The target is a bacterial haloalkane dehalogenase: MNPRKVRSLTPMAAVFVHGNPETAAIWGPLVAVLGRDDVVLLSPPGFGAPLPDGFGATFTEYRDWLEAELEAIDGPIDLVGHDWGGGHVVNVVMHRPELVRSWATDVVGLFDPDYVWHDLAQVWQTPGAGEEAIDAMLGGDLTARTDLMVSLGIPADIGAAIAEHQNADMGRAILALYRSATQPAMAEAGRALESAAARPGLSLLATEDPYIGANDHRRRAADRAGARTEVLDGLGHWWMVEDPHRGAEALNRFWATLD

The starting binder is a nanobody: QLQLVESGGGLVQAGGSMRLSCAASGTINRYVMGWHRQAPGKQRELVARIDFVLTDYDDSVKGRFTISRDNTKNTVYLQMNSLKVEDTAVYYCAAAKASFSWRKVEPEYWGQGTQVTVSS

The target site combines helical residues, including Asp119, Leu120, Met137, Leu148 and Leu152, with loop residues such as Val116, Glu208 and Pro210. Numbering runs sequentially along each chain, and the nanobody's binding loops are CDR1, CDR2 and CDR3. All structures and binding effects here are computed predictions, with no laboratory measurement behind them. Each candidate is built from, and compared with, the best design so far, called the template.

The first candidate carries Ser99Asp/Ser101Asn, replacing two small CDR3 hydroxyl side chains with an acid and an amide. The starting binder cannot be placed reliably on the target, so its contacts are unknown. Grafting this pair onto the template is predicted to loosen its grip. Placement remains uncertain, leaving no structural explanation.

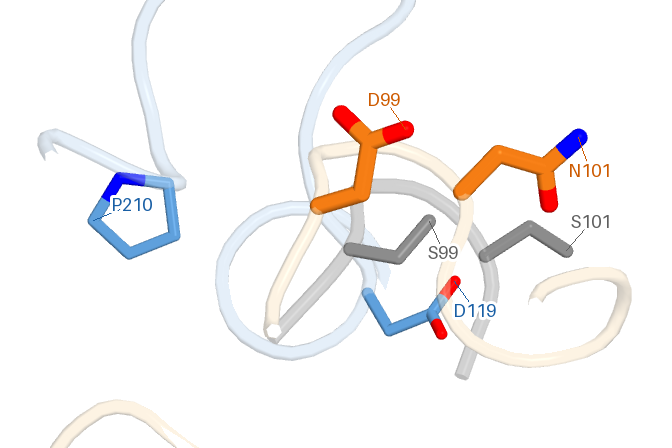
Ser99Asp/Ser101Asn with target Asp119 and Pro210; close-ups show old side chains in gray, new ones in orange and target residues in blue. Each close-up shows one of several predicted models, with close polar atoms joined by dashes; the text counts only contacts that most of the models share.

Next, Phe52Met/Val53Ala is examined, exchanging a CDR2 ring for a flexible chain and shortening its neighbor. Predicted binding is diminished. No dependable pose emerges, though the loss of hydrophobic bulk may matter.

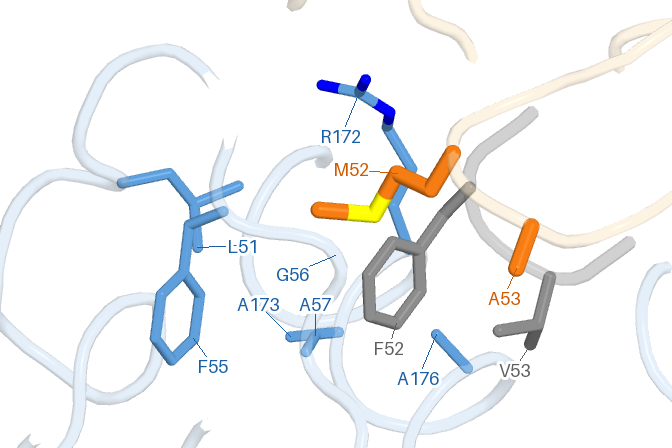
Phe52Met/Val53Ala, with the template overlaid on the candidate's pose, beside target Phe55, Arg172 and Ala176.

Arg30Leu/Leu54Lys removes a positive charge from CDR1 and adds one to CDR2. Carrying both, the binder is expected to attach less firmly. Its position is unresolved, and either mutation could be responsible.

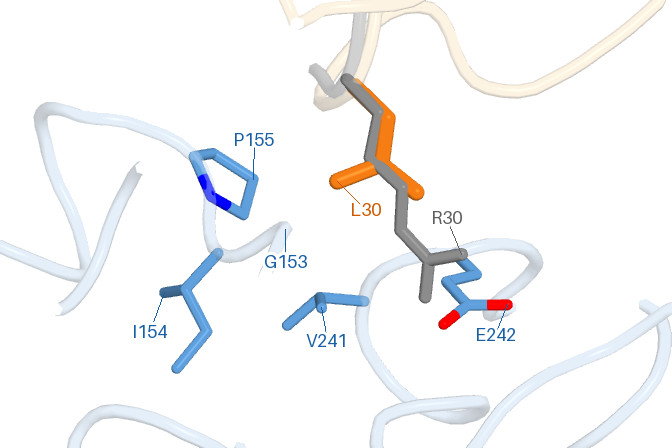
Arg30Leu, with the template overlaid on the candidate's pose, beside target Gly153, Pro155 and Glu242.

Phe52Val/Ser101Lys shrinks the CDR2 aromatic residue and puts a long, charged side chain in CDR3. Adding these to the template weakens its modelled grip. There are again no trustworthy contacts to interpret.

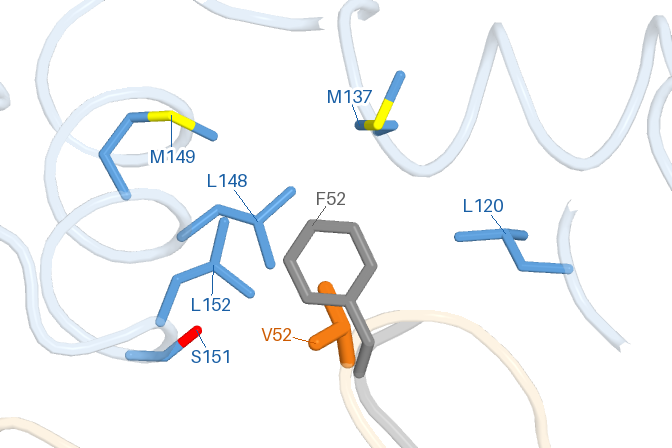
Phe52Val with target Leu120, Met137, Leu148 and Leu152.

With Phe52Met/Leu54Ser, CDR2 gives up its ring and trades a leucine for a small polar residue. Computed binding is reduced. The pose is uncertain, but the result fits a need for nonpolar surface on this loop.

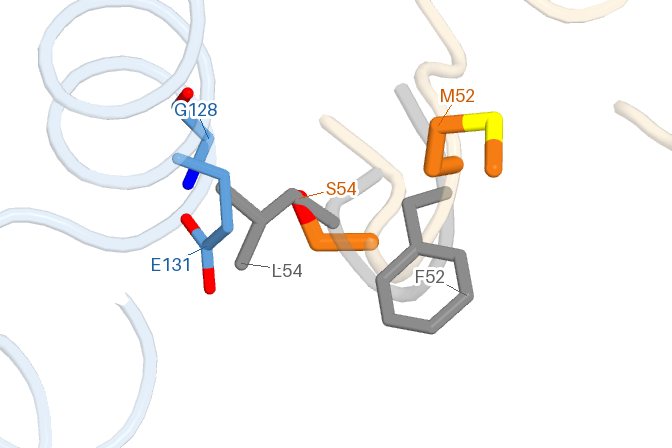
Phe52Met/Leu54Ser, with the template overlaid on the candidate's pose, beside target Gly128 and Glu131.

Phe52Ile/Phe100Leu turns rings in CDR2 and CDR3 into branched aliphatic chains. This binder is predicted to hold less firmly, still without a settled pose. Both replacements are hydrophobic, so size or shape may count as well.

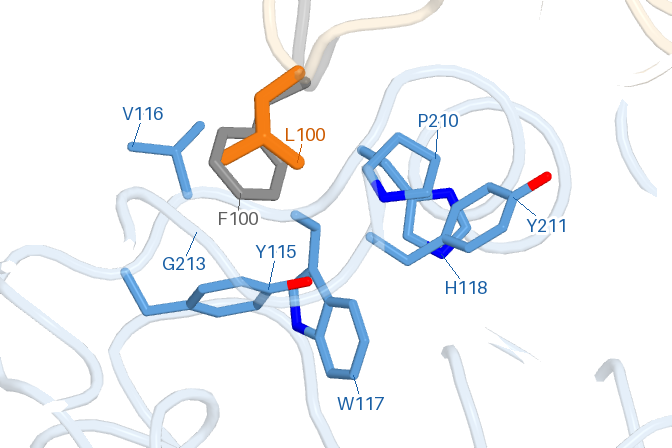
Phe100Leu with target Tyr115, Val116, His118 and Pro210.

Asn29Thr/Phe100Ile pairs a polar swap in CDR1 with another aliphatic replacement in CDR3. Grafting them on leaves the predicted grip about the same, and the starting design remains the template. No reliable contacts are available, but the ring at binder position 100 seems dispensable in this background, unless Thr29 compensates.

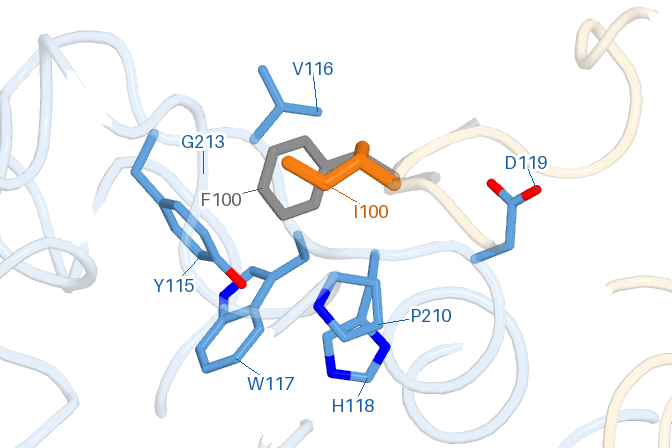
Phe100Ile with target Val116, His118, Asp119 and Pro210.

Now consider Val53Ile/Phe100Tyr, which adds one carbon in CDR2 and a hydroxyl in CDR3, at positions with no established contacts. Predicted binding is enhanced, and this candidate becomes the template.

The binder now has a credible pose. Its Ile53 rests against target Leu120, Ala133, Met137 and Leu148. Its Tyr100 lies against target Tyr115, Val116 and Gly213 and hydrogen-bonds to the Val116 backbone. Isoleucine plausibly fills the hydrophobic patch more fully while tyrosine adds a polar anchor, although their contributions cannot be separated.

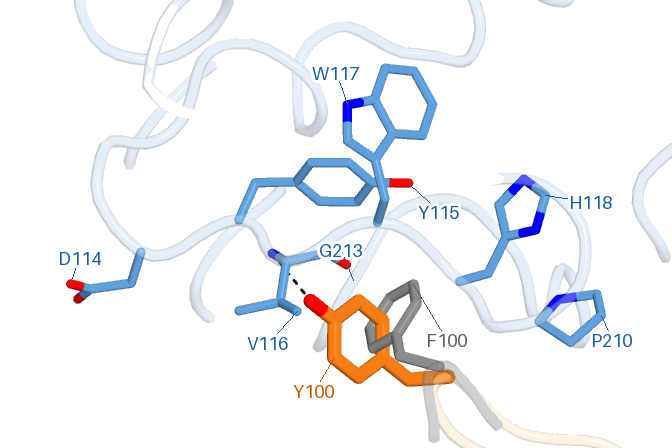
Phe100Tyr with target Tyr115, Val116, His118 and Gly213.

Ser99Asp/Trp102Tyr alters CDR3, where Ser99 grazes target Pro210 and Trp102 both contacts and hydrogen-bonds to target Asp119. With these mutations, the binder is expected to attach less firmly. Asp99 still only brushes the proline, Tyr102 finds no lasting partner, and binder Tyr100 loses its hold on target Tyr115 and Val116. The loop may have shifted, spreading the cost beyond the mutated residues.

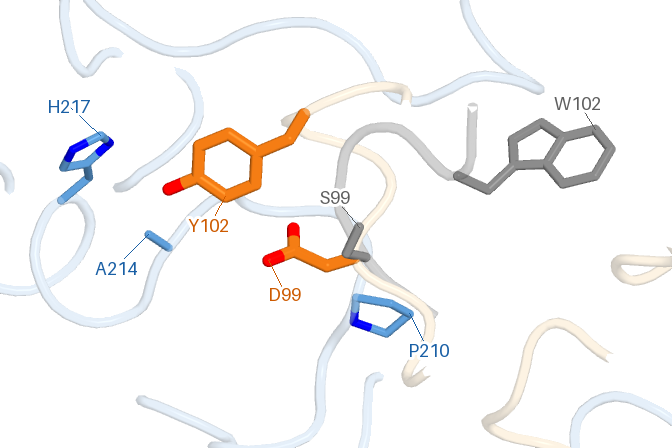
Ser99Asp/Trp102Tyr, with the template overlaid on the candidate's pose, beside target Pro210, Ala214 and His217.

In Phe52Arg/Lys97Arg, the outgoing phenylalanine sits against target Leu120, Met137, Leu148 and Leu152, while the CDR3 lysine just reaches target Glu208. Introducing the pair greatly loosens the predicted grip, and the pose becomes unreliable. Lysine to arginine preserves charge, so the likelier cause is Arg52, whose charged group would have to shed water to enter a nonpolar patch.

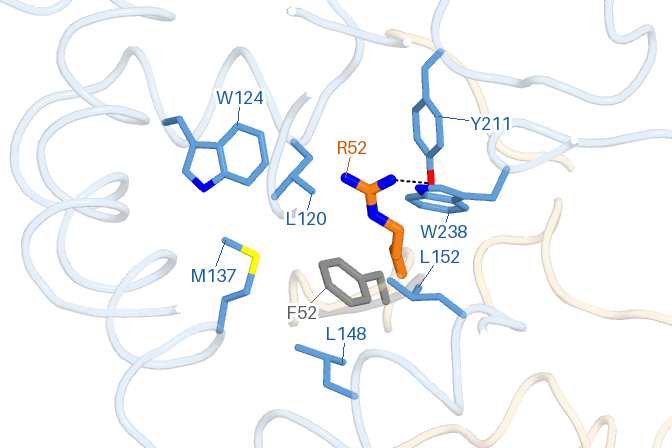
Phe52Arg with target Leu120, Met137, Leu148 and Leu152.

Tyr100Lys/Trp102Phe replaces the binder tyrosine that meets target Tyr115, Val116 and Gly213, along with the tryptophan bonded to target Asp119. Modelled binding is diminished, and the binder can no longer be placed with confidence. A flexible lysine may substitute poorly for the tyrosine ring, though two anchors change at once.

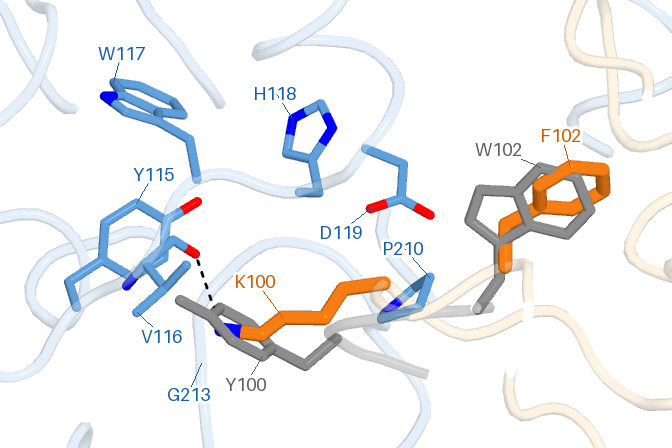
Tyr100Lys/Trp102Phe with target Tyr115, Val116, His118 and Asp119.

Phe52Val/Ile53Leu changes two CDR2 residues that share target Leu120, Met137 and Leu148. Carrying it, the binder is predicted to attach far less firmly, with no convincing pose. Valine is much smaller than phenylalanine, and leucine branches differently from isoleucine, so the pair probably fits the patch poorly despite staying hydrophobic.

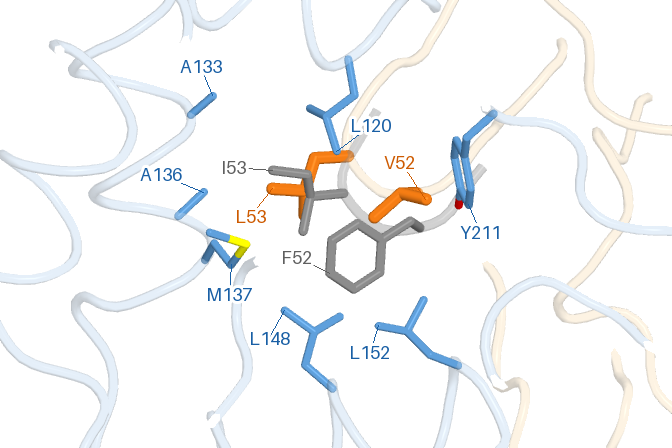
Phe52Val/Ile53Leu with target Leu120, Ala133, Met137 and Leu148.

Ala98Lys/Trp102Phe returns to CDR3, where the alanine contacts target Pro210 and the tryptophan engages target Asp119. Grafting this pair on greatly improves the predicted grip, and both mutations join the template.

Lys98 keeps the proline contact, and Phe102 lies against Asp119, hydrogen-bonding to it through the binder backbone. Binder Tyr100 gives up target Tyr115 and Val116 for a backbone-to-backbone hydrogen bond with Asp119, while binder Phe52 gains target Met149. The loop appears to settle into a better seat. Since Trp102Phe fares worse alongside Tyr100Lys, its effect may depend on that tyrosine, or Lys98 may supply much of the gain.

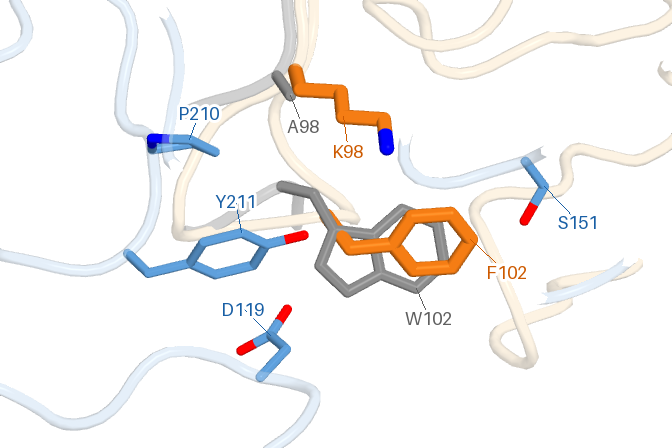
Ala98Lys/Trp102Phe with target Asp119, Ser151, Pro210 and Tyr211.

Here Phe52Lys/Arg103Asn is examined. The binder's Phe52 now touches target Leu120, Met137, Leu148, Met149 and Leu152, whereas its CDR3 Arg103 only skims target Asp119. Computed binding falls sharply, and no reliable pose remains. Swapping the ring for a charge at the hydrophobic patch is again the likely problem, though removing a positive charge near Asp119 could contribute.

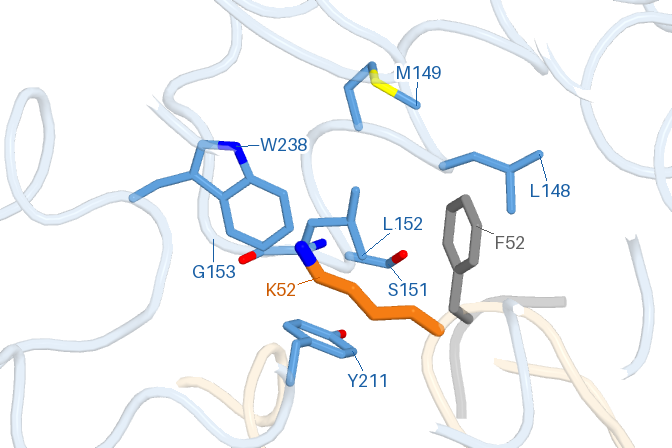
Phe52Lys, overlaid on the template's pose, with target Leu148, Met149 and Leu152.

Lys98Asn/Ser99Ala alters two CDR3 neighbors, the first resting on target Pro210 and the second scarcely reaching it. The resulting binder is expected to hold far less firmly. Both new residues make only glancing contact with the proline. Elsewhere, framework Arg69 loses its hydrogen bond to target Ser151, framework Asn71 gains one to that serine's backbone, and binder Arg30 picks up target Leu235. Asparagine may offer the proline less nonpolar surface than alanine or lysine does, but these modest changes do not fully explain so large a loss.

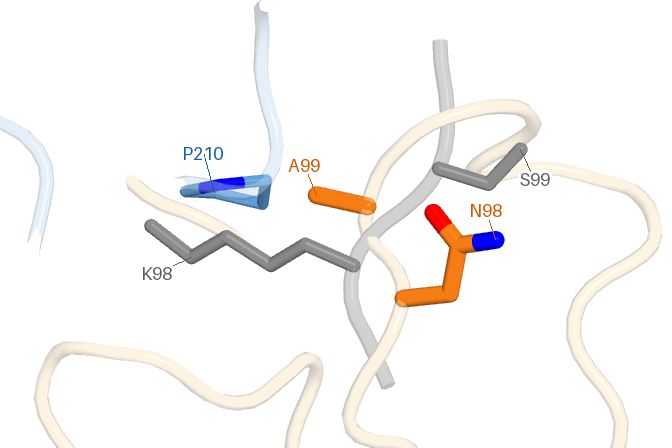
Lys98Asn/Ser99Ala, with the template overlaid on the candidate's pose, beside target Pro210.

Phe52Thr/Ile53Asn puts polar side chains where CDR2 covers the target's leucines and methionines. Placing them on the template greatly weakens its predicted grip and leaves the pose undetermined. They probably cover less of the patch, whose side chains offer little hydrogen bonding in return.

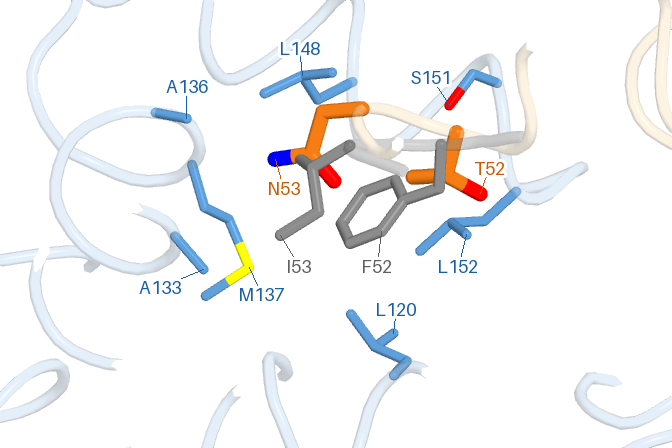
Phe52Thr/Ile53Asn, overlaid on the template's pose, with target Leu120, Ala133, Met137 and Leu148.

The best design overall carries Val53Ile/Ala98Lys/Phe100Tyr/Trp102Phe: QLQLVESGGGLVQAGGSMRLSCAASGTINRYVMGWHRQAPGKQRELVARIDFILTDYDDSVKGRFTISRDNTKNTVYLQMNSLKVEDTAVYYCAAAKKSYSFRKVEPEYWGQGTQVTVSS

It is predicted to bind far better than the starting nanobody, with moderate confidence in the modelled interface.

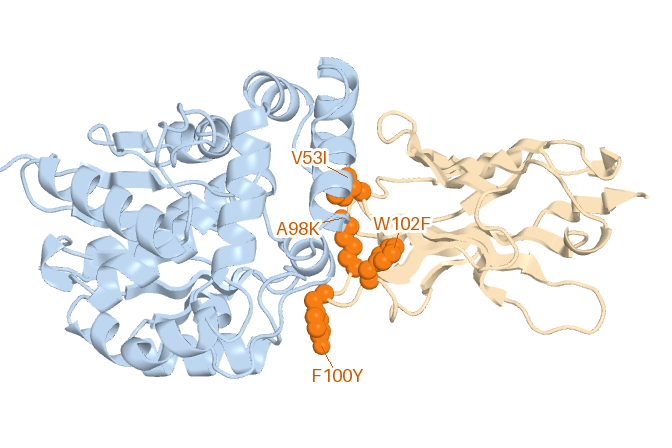
The final complex, with the target in pale blue, the binder in pale orange and the side chains that differ from the start as orange spheres.

The predictions favor a binder that covers the target's helical hydrophobic patch with well-fitted nonpolar CDR2 side chains: phenylalanine at 52 and isoleucine at 53, with Leu54 alongside on target Asp119 and Leu120. In CDR3 they favor lysine at 98 against target Pro210, tyrosine at 100 against target His118 and phenylalanine at 102, with both aromatic residues bonding to Asp119 through their backbones.

Polar contacts complete the modelled interface, although their individual value is untested. Binder Arg30 and Lys97 form salt bridges with target Glu242 and Glu208, respectively, and framework Arg69 bonds to target Ser151. Framework Asp70 lies near the like-charged target Asp147, a possible liability.

The predictions argue against smaller, polar or charged replacements for the hydrophobic CDR2 residues, and against CDR3 changes that weaken contact with target Asp119 or Pro210. Every candidate that replaces binder Phe52 or introduces Asp99 fares worse. Because the mutations always come in pairs, these preferences are better supported as combinations than as rules for single residues.